Target, an MD-2-related lipid-recognition domain-containing protein from Obtectomera: MWARAILFIAFSVTVANSEYVRKKICKDVDSSLCVVHSVIVDPCRQGPSFCLIRPDKSYGMTINMTPKFSASKLKLAVYGDVAQDDSYSVMFRPPKDACDYLFCPMQAEERKLFDMNFSVDKRANGKFPLKVKLWNEEDESQACCFTFTVKAK

Starting binder, a 120-residue nanobody: EVQLVESGGRLVRTGGSLRLSCAASGLTLSYGLMSWFRQAPGKEREVVADINIGDGITWHADFVKGRFTISRDNAKNTVYLQMNSLKPEDTAVYYCAREVFENGKISYHWGQGTQVTVSS

Modelled complex:
């Protein structure tokens, strides 16, 4: 009679698929205008250094930030620096109303925690930074902007 | 399993200083958001400050701005809250928290809390 095996199979669902990404403030914005506390991408394989993603698949992003400006109208866009030359010439999400993601008007100093989806298309290949920019439509110098690295296969 | 252990809470006089520590065990902290919260008697728990472990970016609530400073010591796997110019209204249990993303939403892993009492 062999000992009863205690079933401590921790089926760890290794769906550590979401990741706090390693973000950088965009080079072309005033970093004093926004605190980006954290950014989560879901799913994000291979994190936190980069997210392995597939073209034409939708990914979730949760953004935790505090703006230092107020705005009644907000735009959000997603660009990619596929050529890795700081041009960010590939637009994966054109500038669109961001008030679909968060209540407007946005007040300075109010912490914002919101979700959005993003995708890249087949122009994305290899490892490159994505730029996410949120800005005051009435004053484009007032922005929250960050980059993080993806690898598209 | 990750455990967060706060220490350093005690009785201090108005105008005094205190440093709280939050030591993590069971996992090396290398990324994500670490926070200090506080809860006064009869009030809701409120965020005081946070730090992104990966990039060191900090944030402080307006009611502590200029008085409290969050920081991290990577070698000690520890997050700190330096508390200066303490006021009686800072009296609370202070909690260290690690922000986690589970089941499509943000939740927190909490420490046990440390009591800070500021006397006049």
């Amino acid at each position: 009679m062999w000992a009863r095996a205690i079933l401590f199979i921790a089926f760890s669902v290794t769906v550590a698929n979401s990741e706090y990404v390693r973000k950088k403030i965009c080079k072309d914005v005033d970093s004093s205008l926004c605190v980006v506390h954290s950014v989560i991408v879901d799913p994000c394989r291979q994190g936190p250094s980069f997210c392995l993603i597939r073209p034409d698949k939708s990914y979730g992003m949760t953004i935790n930030m505090t703006p230092k400006f107020s705005a009644s109208k907000l735009k959000l866009a997603v660009y990619g620096d596929v050529a890795q030359d700081d041009s960010y010439s590939v637009m994966f999400r054109p500038p669109k109303d961001a008030c679909d993601y968060l209540f407007c008007p946005m007040q300075a100093e109010e912490r914002k925690l919101f979700d959005m989806n993003f995708s890249v298309d087949k122009r994305a290949n290899g490892k490159f930074p994505l730029k996410v920019k949120l800005w005051n439509e009435e004053d484009e110098s007032q922005a929250c902007c960050f980059t993080f690295t993806v690898k598209a296969k | 399993e990750v455990q967060l252990v706060e220490s350093g809470g005690r009785l201090v006089r108005t105008g005094g200083s205190l440093r709280l520590s939050c030591a993590a065990s069971g996992l090396t902290l290398s990324y994500g958001l670490m926070s200090w919260f506080r809860q006064a008697p009869g009030k809701e728990r409120e965020v005081v400050a946070d730090i992104n472990i990966g990039d060191g970016i900090t944030w402080h609530a307006d009611f502590v701005k200029g008085r409290f400073t969050i920081s991290r010591d990577n070698a000690k796997n520890t997050v700190y809250l330096q508390m200066n110019s303490l006021k009686p209204e800072d009296t609370a249990v202070y909690y260290c928290a690690r922000e986690v993303f589970e089941n499509g939403k943000i939740s927190y892993h909490w420490g046990q809390g440390t009591q800070v009492t500021v006397s006049s």

The site spans target strands carrying His37, Ile40 and Asp42, and loops carrying Tyr20, Arg22, Lys23 and Arg111. All structures and binding effects here are computed, so they are plausible estimates rather than measurements. Numbering is sequential along each chain. Mutations are always in the binder, and each round modifies the current lead, initially the starting nanobody.

Round 1. What do Ile57→Val, Val100→Lys and Ile106→Pro do to binding? In CDR2, Ile57 grazes target Lys23, Ile25, Val35 and Val36. In CDR3, Val100 brushes target Tyr20, while Ile106 rests against target Ile40 and Leu113.

Result: They greatly impair predicted binding. No reliable complex emerges, so the cause is uncertain; proline may distort CDR3.

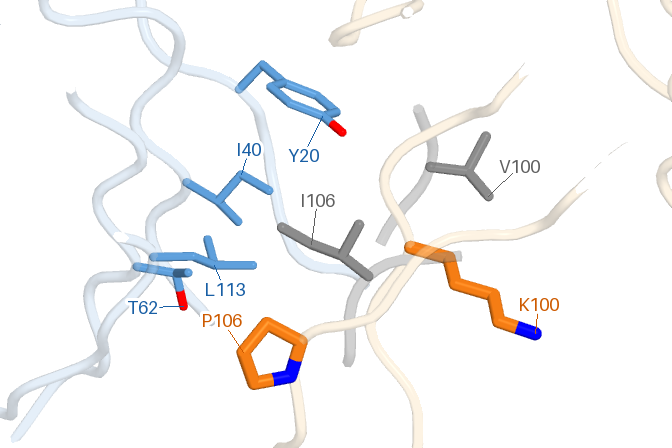
Ile106→Pro and Val100→Lys near target Tyr20, Ile40 and Leu113, with old side chains gray, new ones orange and target residues blue. Each close-up shows one of several predicted models, with close polar atoms joined by dashes; the text counts only contacts that most of the models share.

Round 2. Is there any binding penalty from Asp50→Thr and Val100→Leu? Asp50, in CDR2, hydrogen-bonds to target His37 and forms a salt bridge with target Arg111; Val100 skims target Tyr20.

Result: Yes, a penalty is predicted. Thr50 hardly reaches either partner, Leu100 remains marginal, and binder Tyr31 and Glu99 lose contacts with target Pro48 and Tyr20, respectively. Removing the charge opposite Arg111 probably contributes.

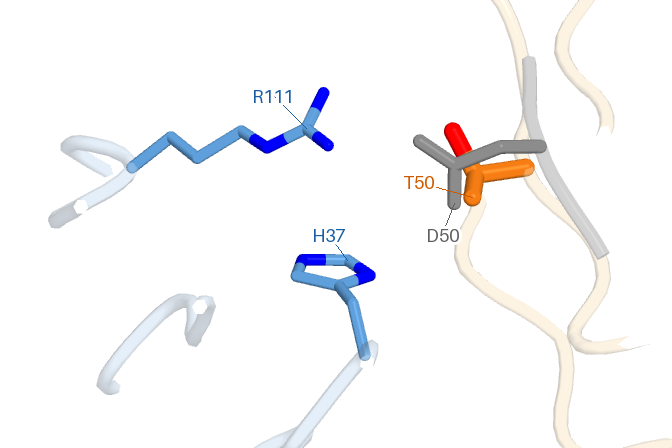
Asp50→Thr beside target His37 and Arg111.

Round 3. If I introduce Asp50→Thr, Trp59→Met and Glu99→Tyr, does binding go down? Asp50 and its CDR2 neighbor Trp59 both engage target His37 and Arg111, and Trp59 also covers target Thr66. Glu99, in CDR3, hydrogen-bonds to target Tyr20, Ser38 and Asn64.

Result: Yes, predicted binding drops sharply. The nanobody has no convincing placement, perhaps because two contact clusters are disturbed together.

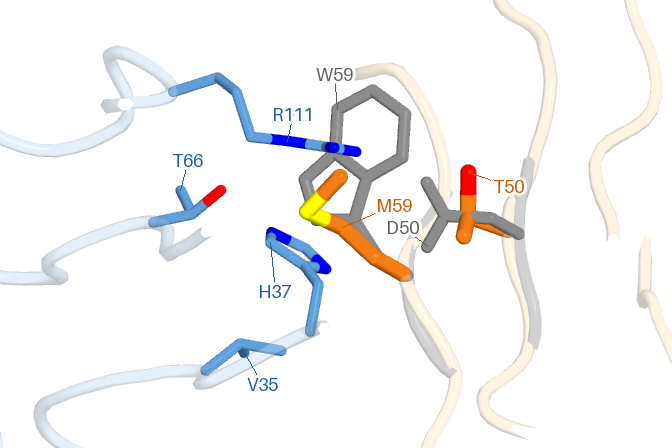
Trp59→Met and Asp50→Thr overlaid on the earlier pose, near target His37, Thr66 and Arg111.

Round 4. Are Leu29→Phe, Gly54→Phe and Gly104→Lys an upgrade over the current lead? These positions, in CDR1, CDR2 and CDR3 respectively, make no lasting target contact.

Result: Yes, they are a predicted upgrade, and all three carry forward. Phe54 lies against target Arg22, Lys104 forms a salt bridge with target Asp42, and Phe29 finds no steady partner. An aromatic face on arginine and a new charge pair could both help, though neither is tested alone.

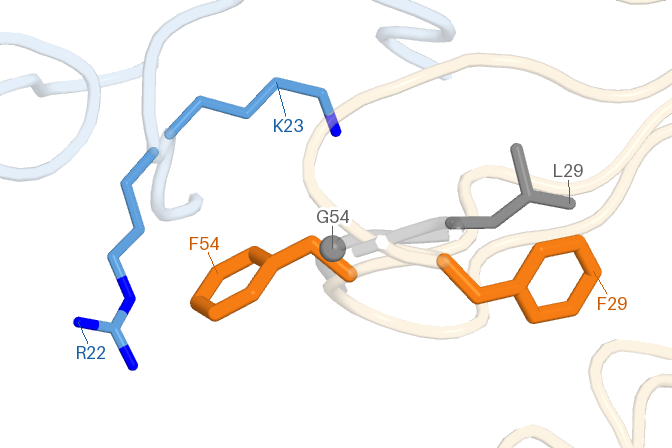
Gly54→Phe and Leu29→Phe, with target Arg22 and Lys23.

Round 5. Would ordering Trp59→Leu with Glu99→Tyr give me a better binder? Trp59 leans on target His37 and Arg111, while Glu99 bonds to target Tyr20, Ser38 and Asn64.

Result: No, a much worse binder is expected, with no dependable binding geometry. Leucine offers less surface than tryptophan, and bulky tyrosine probably cannot reproduce glutamate's hydrogen bonds.

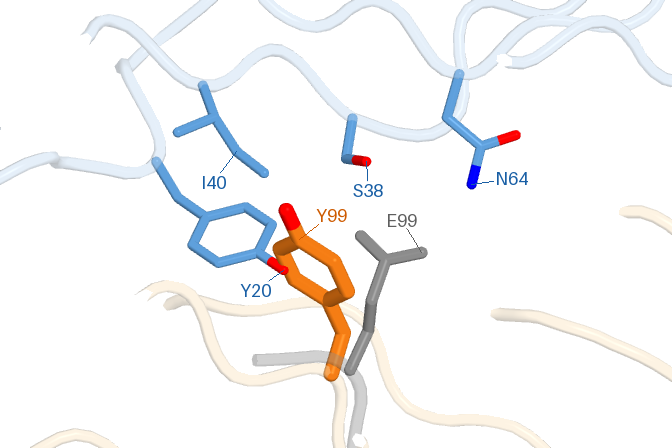
Glu99→Tyr overlaid on the earlier pose, among target Tyr20, Ser38 and Asn64.

Round 6. How do Ile57→Thr, Phe101→Tyr and Lys104→Gly affect binding? Ile57 now sits against target Ile25. Phe101, in CDR3, contacts target Ser18, Ile40, Asp42 and Thr62, and Lys104 pairs with that same Asp42.

Result: They impair modelled binding. Thr57 hydrogen-bonds to target Lys23, Tyr101 keeps only Ser18 and Ile40, and Gly104 loses the salt bridge. Binder Asp50 also loses its bond to target His37. The new hydrogen bond apparently cannot repay these losses.

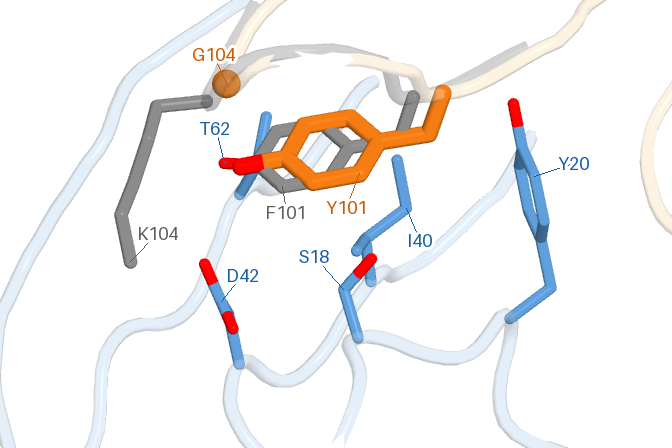
Phe101→Tyr and Lys104→Gly near target Ser18, Ile40 and Asp42.

Round 7. Do Phe54→Asp and Asp55→Glu carry a binding penalty? In CDR2, Phe54 covers target Arg22 and Asp55 forms a salt bridge with target Lys23.

Result: Yes, a large predicted penalty, and the complex cannot be placed reliably. Although acids seem suited to this basic patch, ring packing and side-chain length may matter more than added charge.

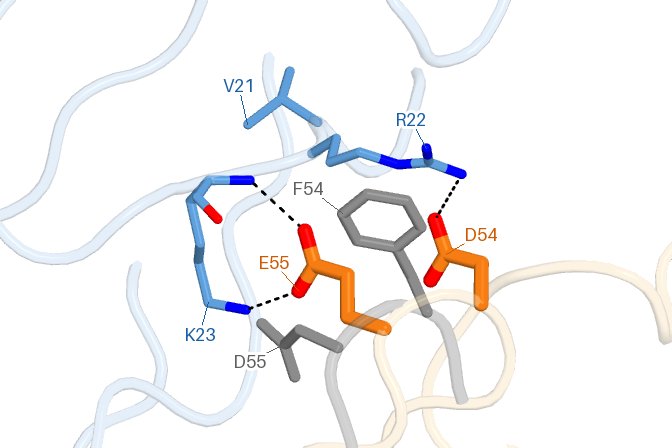
Asp55→Glu and Phe54→Asp beside target Val21, Arg22 and Lys23.

Round 8. If I make Ile57→Ser and Phe101→Tyr, does binding fall? Ile57 meets target Ile25, and Phe101 touches target Ser18, Ile40, Asp42 and Thr62.

Result: Yes, computed binding falls steeply. Ser57 hydrogen-bonds to target Lys23, Tyr101 again retains just Ser18 and Ile40, and binder Trp59 slips off target Arg111. This fares worse than round 6 despite keeping Lys104, suggesting that position 57 needs nonpolar bulk.

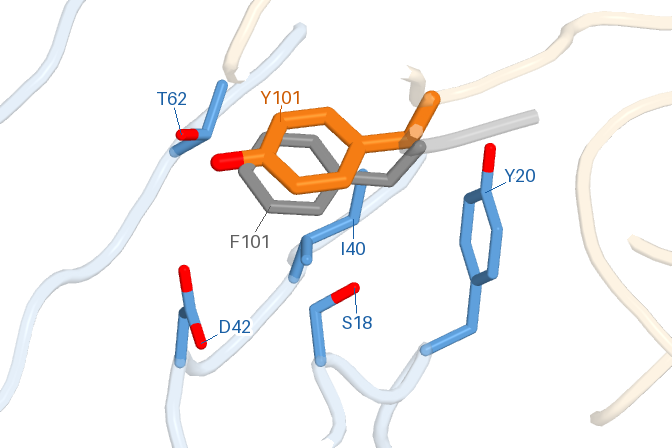
Phe101→Tyr among target Ser18, Ile40, Asp42 and Thr62.

Round 9. Is combining Leu33→Thr, Ile57→Asp and Phe101→Leu an upgrade? Leu33, in CDR1, presses on target His37, Ile57 on target Ile25, and Phe101 on the patch around target Ile40.

Result: No, it is a severe predicted downgrade, without a trustworthy arrangement of the two chains. Each mutation removes nonpolar surface, a plausible shared cause.

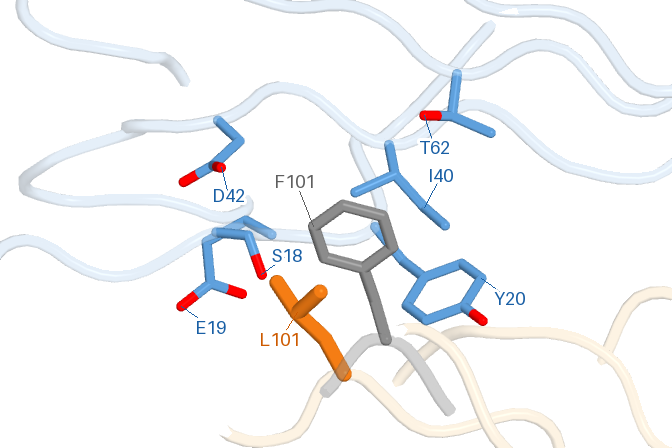
Phe101→Leu overlaid on the earlier pose, near target Ser18, Ile40 and Asp42.

Round 10. Would I get a better binder by ordering Asp50→Gln, Asn52→Thr and Glu99→Ile? Asp50 holds target His37 and Arg111, Asn52 in CDR2 hydrogen-bonds to that histidine's backbone, and Glu99 links target Tyr20, Ser38 and Asn64.

Result: No, the prediction is a far worse binder with no settled pose. These polar contacts likely depend on precise reach and charge.

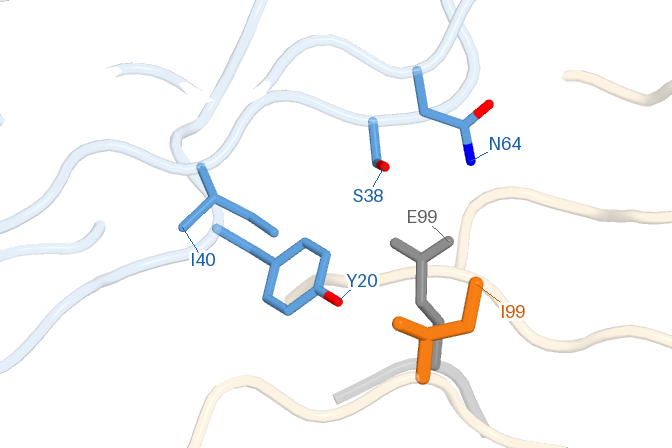
Glu99→Ile overlaid on the earlier pose, facing target Tyr20, Ser38 and Asn64.

Round 11. What happens to binding with Phe54→Glu, Trp59→Gln and Glu99→Thr? Phe54 rests on target Arg22, Trp59 on target His37 and Arg111, and Glu99 bonds to target Tyr20, Ser38 and Asn64.

Result: Predicted binding is badly impaired, leaving no interpretable interface. Losing two aromatic rings could be responsible, as could putting short, neutral threonine in glutamate's place.

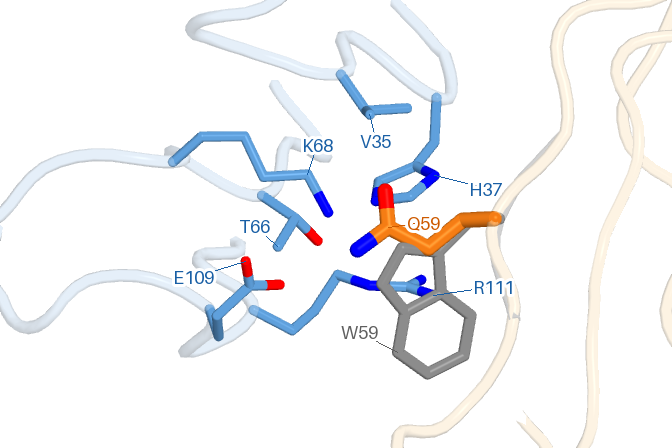
Trp59→Gln overlaid on the earlier pose, near target His37, Thr66 and Arg111.

Round 12. Any binding penalty from Asp50→Tyr, Phe54→Trp and Asp55→Gln? The aspartates pair with target Arg111 and Lys23, respectively, and Phe54 contacts target Arg22.

Result: Yes, a heavy one is predicted, and the binder's position becomes uncertain. Neither salt bridge can survive neutral replacements, and the larger rings may crowd the interface.

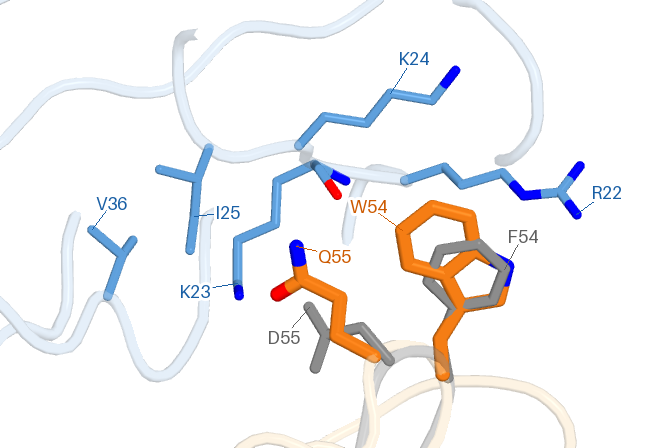
Phe54→Trp and Asp55→Gln overlaid on the earlier pose, by target Arg22, Lys23 and Ile25.

Round 13. If I introduce Gly32→Pro and Thr58→Met, does binding go down? Gly32, in CDR1, just reaches target Tyr20, and Thr58, in CDR2, grazes target Val35.

Result: No, predicted binding goes up, and both join the current lead. Pro32 nestles against Tyr20, while Met58 stays peripheral. Binder Phe54 gains target Tyr20, Val21 and Pro48, as binder Tyr31 releases target Arg22 and Pro48. Proline may add packing and stiffen CDR1, although Met58 could also contribute.

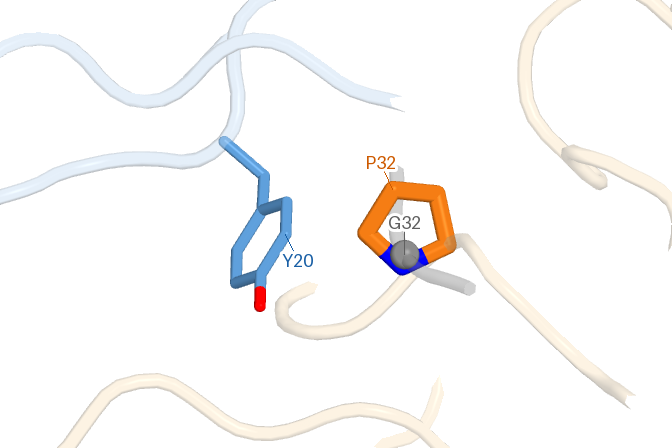
Gly32→Pro beside target Tyr20.

Round 14. Is Phe101→Tyr with Ile106→Val an upgrade over the current lead? Phe101 now contacts target Tyr20 and Ile40, and Ile106 contacts target Ile40 and Leu113.

Result: Yes, it is a computed upgrade, and both are kept. Tyr101 retains those partners, adds target Glu19 and hydrogen-bonds to target Asp42; Val106 keeps only Leu113. Tyrosine lacks this bond in rounds 6 and 8, so it may depend on the smaller Val106 or other differences in its surroundings.

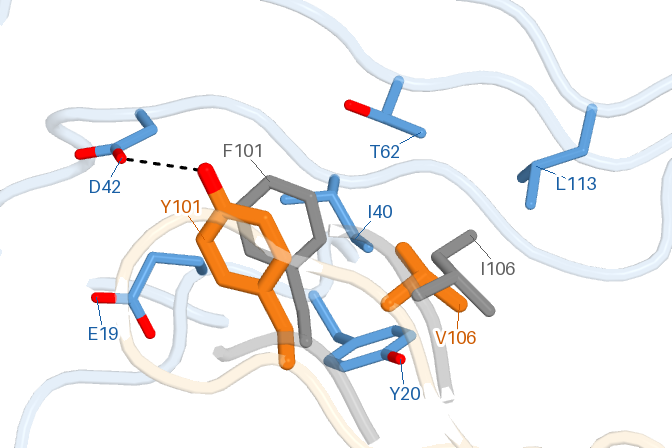
Phe101→Tyr and Ile106→Val near target Glu19, Ile40, Asp42 and Leu113, with the old binder overlaid on the new pose.

Round 15. Would ordering Trp59→Glu and Val100→Ile give me a better binder? Trp59 spans target Val35, His37, Thr66 and Arg111, while Val100 lightly touches target Tyr20.

Result: No, a much worse binder is predicted, and the pose shifts. Glu59 hydrogen-bonds to His37 and Thr66 and pairs with target Lys68, but approaches negatively charged target Glu109. Ile100 makes no stable contact, and binder Asp50 loses its His37 bond. Repulsion and lost aromatic surface probably outweigh the new bonds.

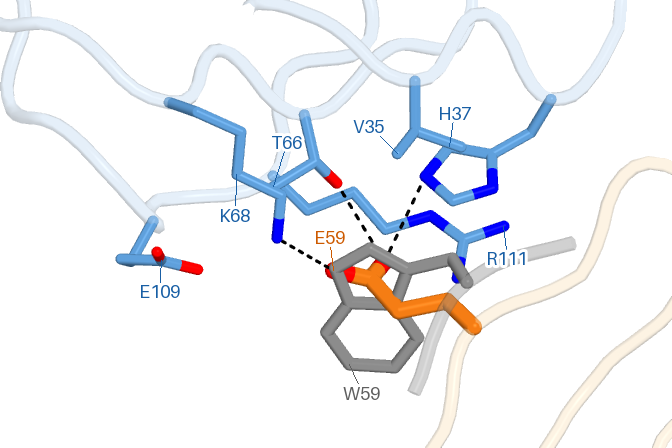
Trp59→Glu among target His37, Thr66, Lys68 and Glu109.

The best design comes from round 14 and ranks far above the start in predicted binding, with a confidently modelled interface. It carries Leu29→Phe, Gly32→Pro, Gly54→Phe, Thr58→Met, Phe101→Tyr, Gly104→Lys and Ile106→Val.

Its sequence: EVQLVESGGRLVRTGGSLRLSCAASGLTFSYPLMSWFRQAPGKEREVVADINIFDGIMWHADFVKGRFTISRDNAKNTVYLQMNSLKPEDTAVYYCAREVYENKKVSYHWGQGTQVTVSS

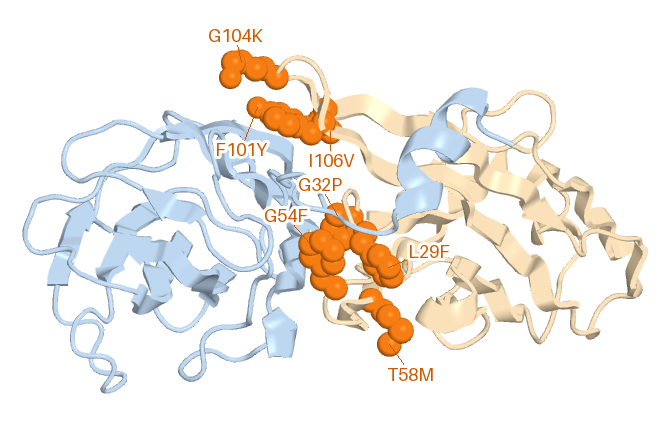
The final complex, with the target pale blue, the binder pale orange and side chains differing from the start as orange spheres.

What does this target want from a binder? The predictions favor a polar core: Asp50 facing target His37 and Arg111, Asn52 at the His37 backbone, and Glu99 reaching target Tyr20, Ser38 and Asn64. Binder Asp55 and Lys104 complement the charges of target Lys23 and Asp42.

Around that core, they favor aromatic rings at binder positions 54, 59 and 101, and nonpolar side chains at 32, 33, 57 and 106. They disfavor neutralizing the core acids, placing acids at 54 or 59, and trading packing at 57 for a hydrogen bond. Because the mutations come in groups, each single-position preference remains an inference.